# Nanobody mutations at an interface with TonB

The target was protein TonB from Candidatus Kryptonia, possibly a single domain of it: MLRKIFYLGIALIIASCTKMNDDKAKSINTPVTPKFEPRKESYSIMAEKMPEIIGGLESIQKKVIYPEEAIKNKIEGTVYVLAYVNENGDVDFAEVLKGIGYGCDETAKKAVLETKFKPAYTQGKPIKVRIVIPIRFKLSK

The starting nanobody, numbered sequentially along its chain: QVQLVESGGGLVQAGGSLRLSCAASGFDLSTLQMYWYRQAPGKEREWVAAIMPALDDTEYADSVKGRFTISRDNAKNTVYLQMNSLKPEDTAVYYCYVFFSRSYWGQGTQVTVSA

Here is the predicted structure of the unmutated complex.
Amino acid sequence: MLRKIFYLGIALIIASCTKMNDDKAKSINTPVTPKFEPRKESYSIMAEKMPEIIGGLESIQKKVIYPEEAIKNKIEGTVYVLAYVNENGDVDFAEVLKGIGYGCDETAKKAVLETKFKPAYTQGKPIKVRIVIPIRFKLSK
Amino acid sequence: QVQLVESGGGLVQAGGSLRLSCAASGFDLSTLQMYWYRQAPGKEREWVAAIMPALDDTEYADSVKGRFTISRDNAKNTVYLQMNSLKPEDTAVYYCYVFFSRSYWGQGTQVTVSA
Repeated sequence: MLRKIFYLGIALIIASCTKMNDDKAKSINTPVTPKFEPRKESYSIMAEKMPEIIGGLESIQKKVIYPEEAIKNKIEGTVYVLAYVNENGDVDFAEVLKGIGYGCDETAKKAVLETKFKPAYTQGKPIKVRIVIPIRFKLSK
Repeated sequence: QVQLVESGGGLVQAGGSLRLSCAASGFDLSTLQMYWYRQAPGKEREWVAAIMPALDDTEYADSVKGRFTISRDNAKNTVYLQMNSLKPEDTAVYYCYVFFSRSYWGQGTQVTVSA
């Protein structure tokens, strides 16, 4: 049945790392950083100074790629991405809270991951925060 | 244009309760990170509470934890601050604030707690 095949497919992908990843990841000691999923308790949602995008909104706009599938289907809207911003102003992790599909969610997440911030500050010290970044998709002309 | 309007402030005796409201226009609060701040006379503005969209994670300043509750009503596009067990130290102008794309502050609502 489709559910059993889907479940087995997910388990196979995770457990085997597929033939390409399983063959390489398990048999080779690479200095690859494990996929990071931050503890959200380590990231405040409040700060005296919240993070600021270096280069402003224009810098994010440059990184957003409008997927061909979304263009074809005339998909517009806003993807809301939760960014985990560290003390250096880098994004450690990002997840889509509300998407519009058609490839937009992944391109929005990638743009956020590549964004540099002035970090958040409390009492003059940089801190880790979680913030929601709206990424707009609008067809022009 | 985005606009934030606070209401519900007033005079209350110590130990009492108040419920503040922040009504938004021009955007959908259900998708935004929302905050309450306050500023007492002669003091710097300080954060009080925050609420995340979708997940409804909340965070509170230590001085109000256990007494104040932030919540939202998506149907009314409104965020609330329920303030219980009020103390004279809670006297301040309370502001709602929307973080990120640009700063949006409400005009504030006065809360006065008499001894």

All structures and outcomes below were computed, and none has been confirmed by experiment.

## Glutamine 33 to asparagine and phenylalanine 99 to leucine

The first variant shortened the binder's Gln33, in CDR1, which hydrogen-bonded to the target backbone at Ile45, Arg130 and Val132. It also replaced Phe99, in CDR3, which had no lasting contact. It ranked worse than the starting design, which remained the reference. No reliable pose emerged. Asparagine may have been too short to reach those backbone groups, although the two mutations were not separated.

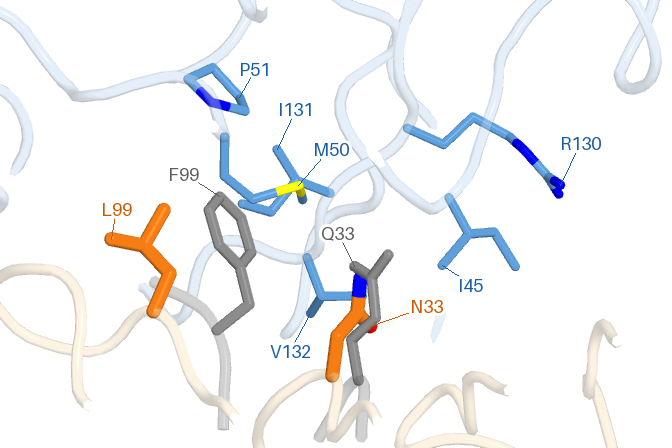
Glutamine 33 to asparagine and phenylalanine 99 to leucine, with target Ile45, Arg130 and Val132; old side chains are gray, new ones orange and target residues blue. Dashes in these pictures mark polar contacts in a single prediction; some don't hold up in repeat predictions, and the text doesn't count them.

## Threonine 31 to alanine and isoleucine 51 to valine

Both mutations trimmed binder side chains: Thr31 lay against the target's Tyr80 and Lys98, while Ile51, in CDR2, only grazed target Ile45. The pair was predicted to improve binding and became the reference. Both new residues kept the old contacts. The binder's Gln33 gained target Ile131 but lost its bond to Ile45, and binder Pro53 reached target Leu97. Smaller side chains may have let the loops settle closer.

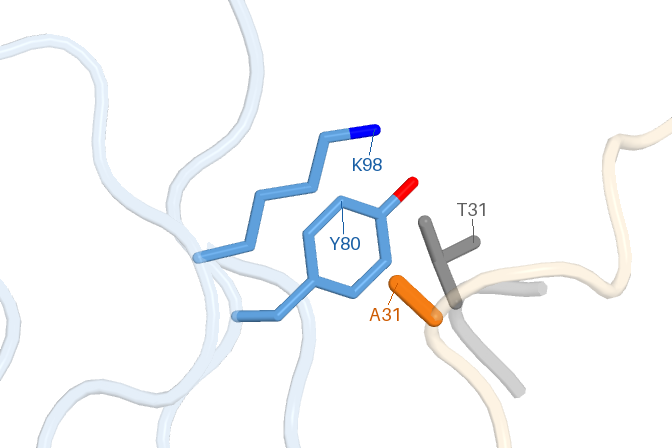
Threonine 31 to alanine, with target Tyr80 and Lys98.

## Valine 51 to isoleucine and alanine 54 to leucine

This variant restored isoleucine at binder position 51, where valine brushed target Ile45, and enlarged Ala54, which had no regular partner. The modelled interaction got much weaker, and the reference stood. Leu54 met target Leu97, but the binder's Pro53 lost that same residue and its Glu59 stopped resting against target Ser44. The leucine seemed to displace an existing contact, though the reversion may also have mattered.

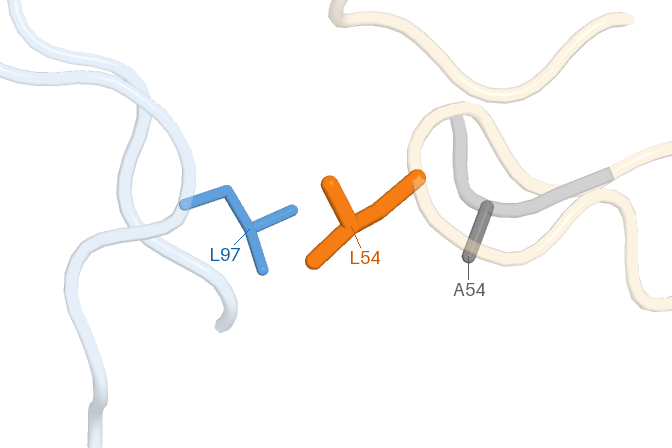
Alanine 54 to leucine, with target Leu97.

## Leucine 32 to arginine and proline 53 to arginine

Two arginines replaced the binder's Leu32, which leaned on target Tyr80, and Pro53, which sat against target Leu97 and Val132. The result was far inferior by the score and was dropped. The complex could not be modelled with confidence. Long, charged side chains were plausibly a poor match for this largely nonpolar strand surface, with the target's Lys98 and Arg130 nearby.

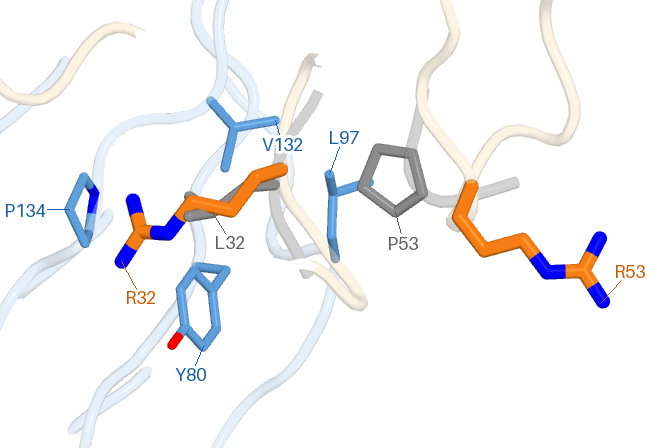
Leucine 32 to arginine and proline 53 to arginine, with target Tyr80, Leu97 and Val132.

## Proline 53 to leucine and tyrosine 97 to methionine

The binder's Pro53, still against target Leu97 and Val132, was mutated along with its Tyr97, which stood clear of the target. This variant ranked worse and was not kept. Leu53 held neither of proline's contacts, and Met97 only skimmed target Met50. New contacts from binder Met52 and Phe99 did not compensate. Hydrophobicity alone was apparently insufficient at position 53, where the proline ring may have shaped the loop.

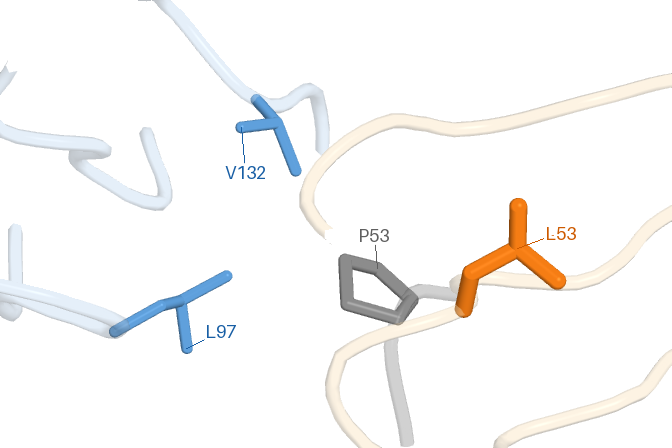
Proline 53 to leucine, with target Leu97 and Val132.

## Serine 30 to phenylalanine and alanine 50 to proline

In the reference, binder Ser30 was at the edge of target Lys98, and Ala50 nestled against target Ile45 and Met46. Mutating both was predicted to impair binding severely, so neither change was retained. Phe30 lay along Lys98 and Pro50 kept alanine's partners, yet the binder's Leu32 and Pro53 lost their hold on the target strands. Proline, lacking a backbone NH, may have distorted the strand leading into CDR2.

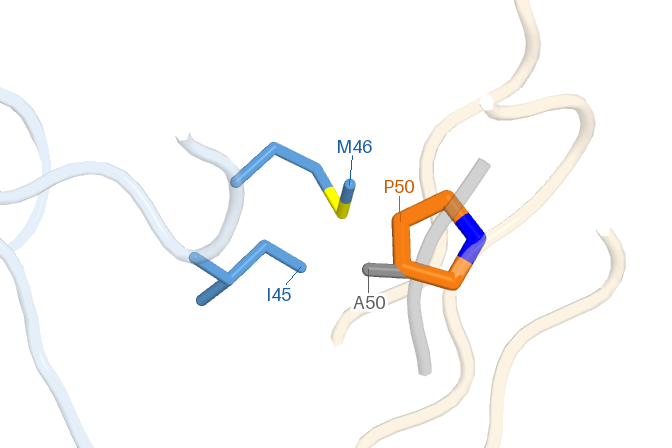
Alanine 50 to proline, with target Ile45 and Met46.

## Phenylalanine 100 to valine and serine 101 to glycine

Two CDR3 residues were made smaller: Phe100, which rested on target Pro134, and Ser101, which brushed target Leu57 and Pro134. The ranking was essentially unchanged, and the reference stayed. Val100 only grazed Pro134, and Gly101 made the same faint contacts as serine. This part of the loop seemed to contribute little at that stage.

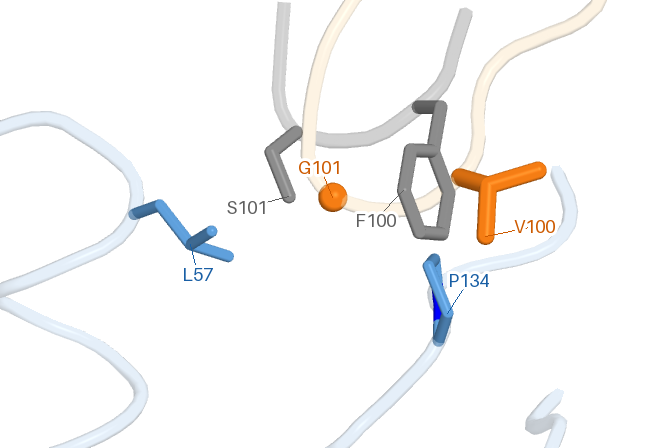
Phenylalanine 100 to valine and serine 101 to glycine, with target Leu57 and Pro134.

## Leucine 32 to serine and serine 101 to tryptophan

Here the binder's Leu32, against target Tyr80, shrank, while Ser101, in light contact with target Leu57 and Pro134, grew. The modelled interaction got stronger, and this variant became the reference.

Trp101 spread across the target's Leu57, Gln61 and Arg136, a surface whose aliphatic portions could suit a broad indole ring. Ser32 largely withdrew from Tyr80, and binder Asp28 now lay against Tyr80 and Lys98. The binder's Gln33 regained its bond to target Ile45 but left Ile131, while Tyr35 lost its own bond to Ile45. Either mutation, or both, could have brought the gain.

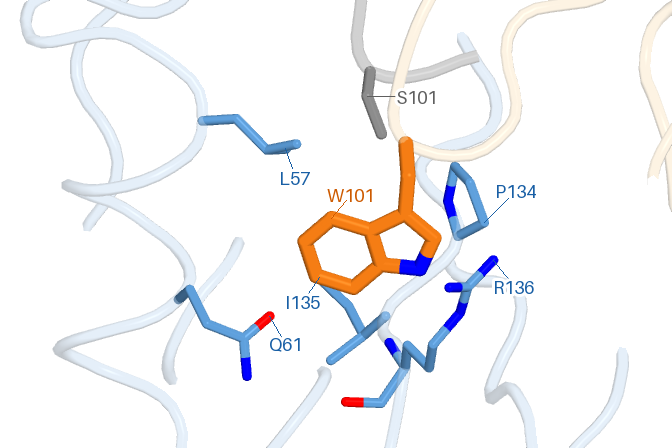
Serine 101 to tryptophan, with target Leu57, Gln61 and Arg136.

## Leucine 29 to aspartate and tryptophan 101 to valine

The binder's Leu29 had no persistent target contact, whereas Trp101 covered target Leu57, Gln61 and Arg136. With both replaced, the variant ranked far worse and was discarded. Val101 kept only Leu57, Asp29 just reached target Tyr80, and the pose shifted, taking binder Asp28 and Ala31 off target Lys98. Lost aromatic surface was one likely cause; another was a charge where leucine may have supported CDR1 from within.

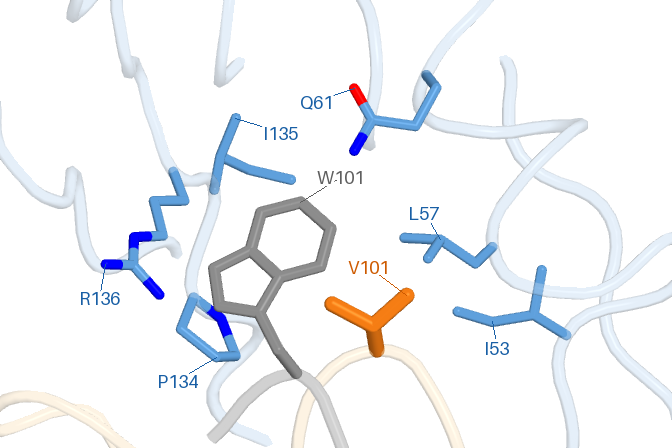
Tryptophan 101 to valine, with target Leu57, Gln61 and Arg136.

## Serine 30 to arginine and alanine 54 to leucine

Neither Ser30 nor Ala54 of the binder touched the target consistently in this reference. Enlarging them was predicted to impair binding, and the reference was retained. Arg30 came close to the like charge of target Lys98, and Leu54 again met target Leu97. Repulsion was possible, but leucine at 54 had now appeared in two weaker-ranking variants, which cast suspicion on it.

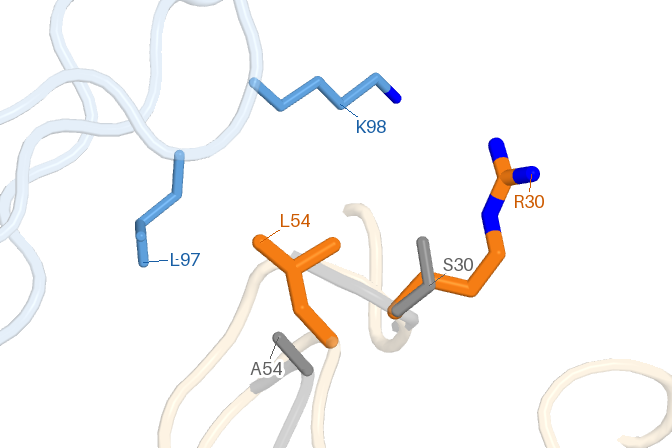
Alanine 54 to leucine and serine 30 to arginine, with target Leu97 and Lys98.

## Alanine 31 to isoleucine and tryptophan 101 to threonine

This variant added bulk at binder Ala31, against target Tyr80 and Lys98, and removed it at Trp101, against target Leu57, Gln61 and Arg136. By the score it was far inferior, and it went no further. Ile31 kept alanine's partners, but Thr101 retained only Leu57. The binder moved, its Asp28 leaving Tyr80 and Lys98 and its Phe100 leaving target Thr78. Like valine, threonine was probably too small to stand in for the indole, and isoleucine may have crowded CDR1.

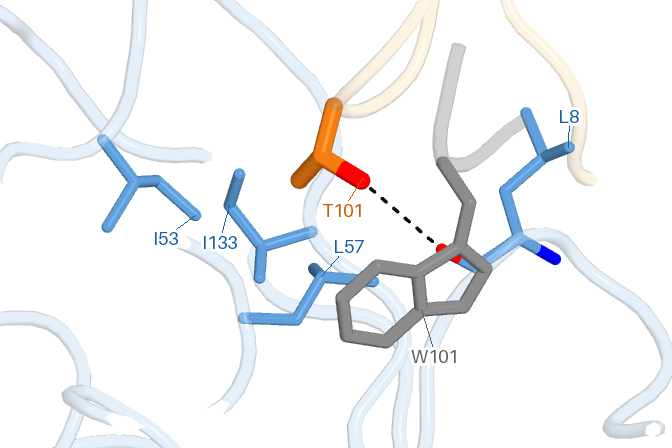
Tryptophan 101 to threonine, with target Ile53, Leu57 and Ile133, the old binder laid onto the new pose.

## Threonine 58 to valine and phenylalanine 99 to leucine

The binder's Thr58 made only glancing contact with target Ile45, and Phe99 by now rested on target Pro134. These mutations left predicted binding about the same, and the reference was kept. Val58 still grazed Ile45, while Leu99 lightly touched target Ile131 and Pro134. That tolerance of leucine pointed to the loss of Gln33 as the likelier problem in the first variant.

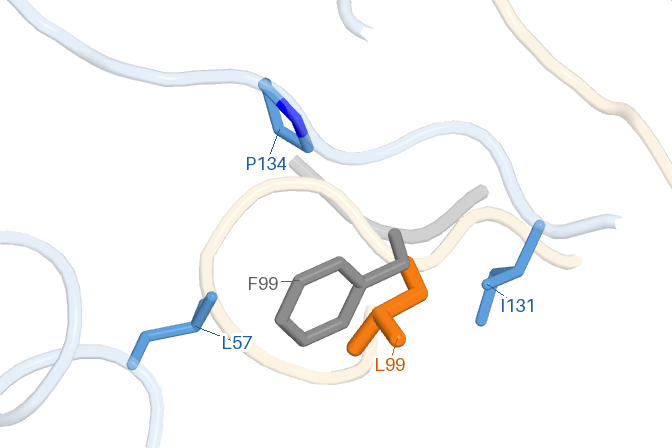
Phenylalanine 99 to leucine, with target Ile131 and Pro134.

## Alanine 31 to glycine and serine 32 to tryptophan

Two CDR1 neighbours were mutated: Ala31, against target Tyr80 and Lys98, and Ser32, which brushed Tyr80. The modelled interaction became much weaker, so the reference held. Trp32 lay against target Tyr80 and Pro134, but Gly31 made only faint contacts. The pose shifted, and binder Asp28 lost Tyr80 and its salt bridge to Lys98. The large ring may have pushed the loop aside just as glycine removed a useful methyl group.

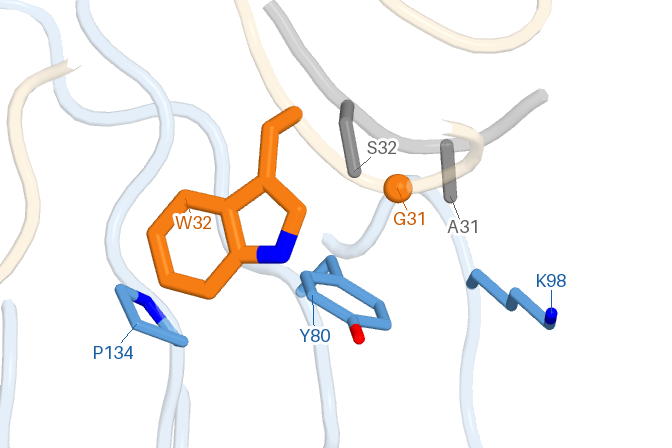
Alanine 31 to glycine and serine 32 to tryptophan, with target Tyr80, Lys98 and Pro134.

## Proline 53 to arginine and aspartate 57 to glycine

In CDR2, Pro53 contacted target Leu97 and Val132, and Asp57 formed salt bridges with target Lys40 and Arg130. Replacing them gave a variant that ranked far worse and was set aside. Neither new residue engaged the target, the pose changed, and binder Glu59 lost its hydrogen bond to the target's Ile45 backbone. Removing an acid while adding a base probably spoiled the charge match with this basic patch.

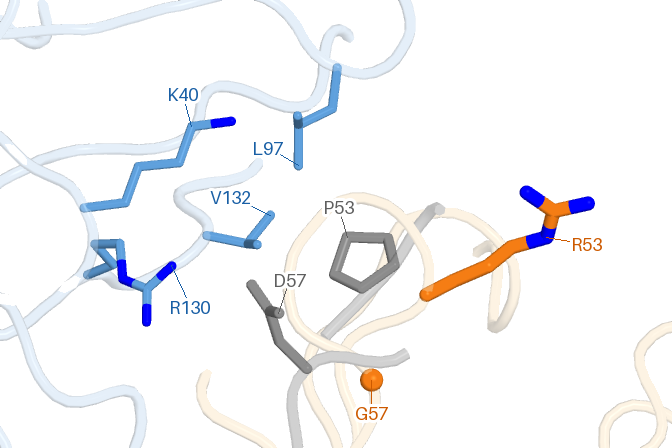
Proline 53 to arginine and aspartate 57 to glycine, with target Lys40, Leu97, Arg130 and Val132.

## Aspartate 28 to threonine and alanine 31 to isoleucine

The binder's Asp28 and Ala31 both lay against target Tyr80 and Lys98, with Asp28 also salt-bridged to the lysine. Predicted binding was greatly impaired by this pair, which was not carried forward. Thr28 lost contact altogether, while Ile31 kept both partners. New backbone hydrogen bonds from binder Tyr35 and Tyr37 did not make up for it. The missing charge was a plausible cause, though isoleucine at 31 had also featured in an earlier large decline.

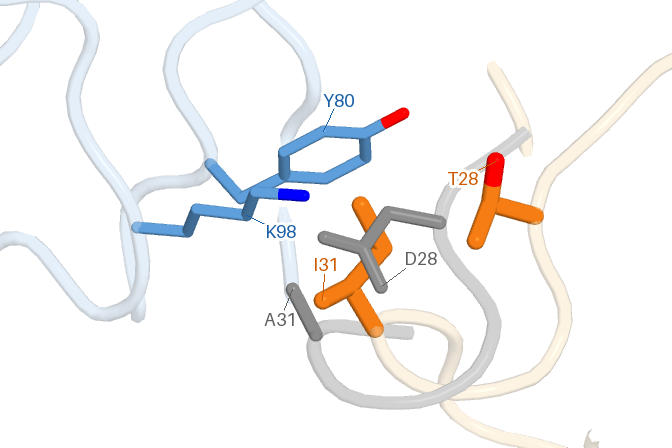
Alanine 31 to isoleucine and aspartate 28 to threonine, with target Tyr80 and Lys98.

## Serine 30 to arginine and methionine 52 to isoleucine

Binder Ser30, without a stable partner, was mutated together with Met52, which lay against target Ile45. This variant was superior by the score and became the reference.

Ile52 touched both Ile45 and Val132 on the target, while Arg30 made no lasting contact. The binder's Leu55 took over target Leu97 as Pro53 gave up its contacts, and Glu59 gained a hydrogen bond to target Ser44. The contacts suggested that branched isoleucine fitted well between two hydrophobic side chains, although it was never tested alone.

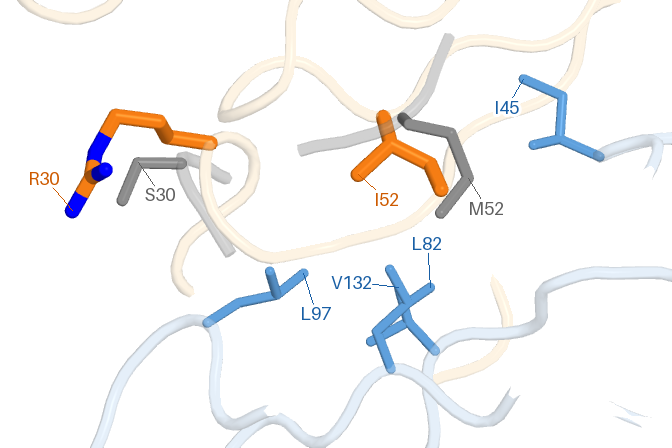
Methionine 52 to isoleucine and serine 30 to arginine, with target Ile45, Leu97 and Val132, the old binder laid onto the new pose.

## The resulting design and what the predictions favored

That variant was the best overall, ranking far better than the start with a confidently predicted interface. It carried Arg30, Ala31, Ser32, Val51, Ile52 and Trp101: QVQLVESGGGLVQAGGSLRLSCAASGFDLRASQMYWYRQAPGKEREWVAAVIPALDDTEYADSVKGRFTISRDNAKNTVYLQMNSLKPEDTAVYYCYVFFWRSYWGQGTQVTVSA

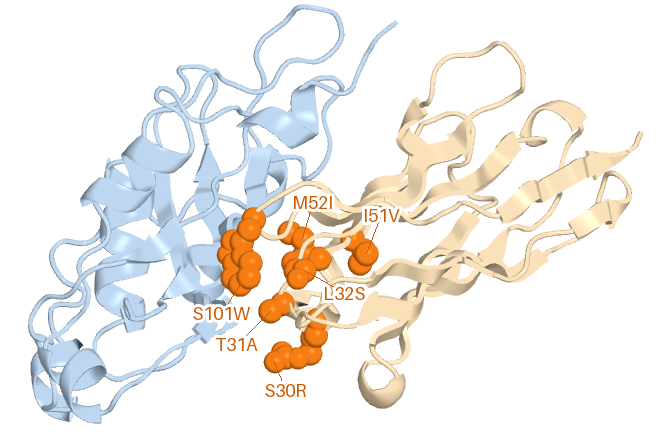
The whole final complex, with the target pale blue, the binder pale orange and side chains that differ from the start as orange spheres.

Every variant paired two mutations, so individual preferences remained inferences. At the target's Tyr80 and Lys98, the predictions favored an acid at binder position 28, alanine at 31 and a small residue at 32. Centrally, they favored Gln33, long enough to hydrogen-bond to the target backbone at Ile45, Arg130 and Val132.

Target Ile45, Met46, Leu97 and Val132 suited nonpolar partners, supplied by the binder's Tyr35, Trp47, Ala50, Ile52 and Leu55. Beside these, binder Asp57 paired with target Arg130, and Glu59 bonded to Ser44 and the Ile45 backbone. In CDR3, a large aromatic at 101 was favored, finally lying against target Pro134 and Arg136, while positions 99 and 100 had appeared more tolerant.

The predictions argued against losing the acids at binder positions 28 and 57, shortening Gln33 or shrinking Trp101. They also disfavored variants with isoleucine or glycine at 31, arginine or tryptophan at 32, proline at 50, leucine at 54, or a replacement for Pro53. Extra bulk often made a new contact while costing established ones.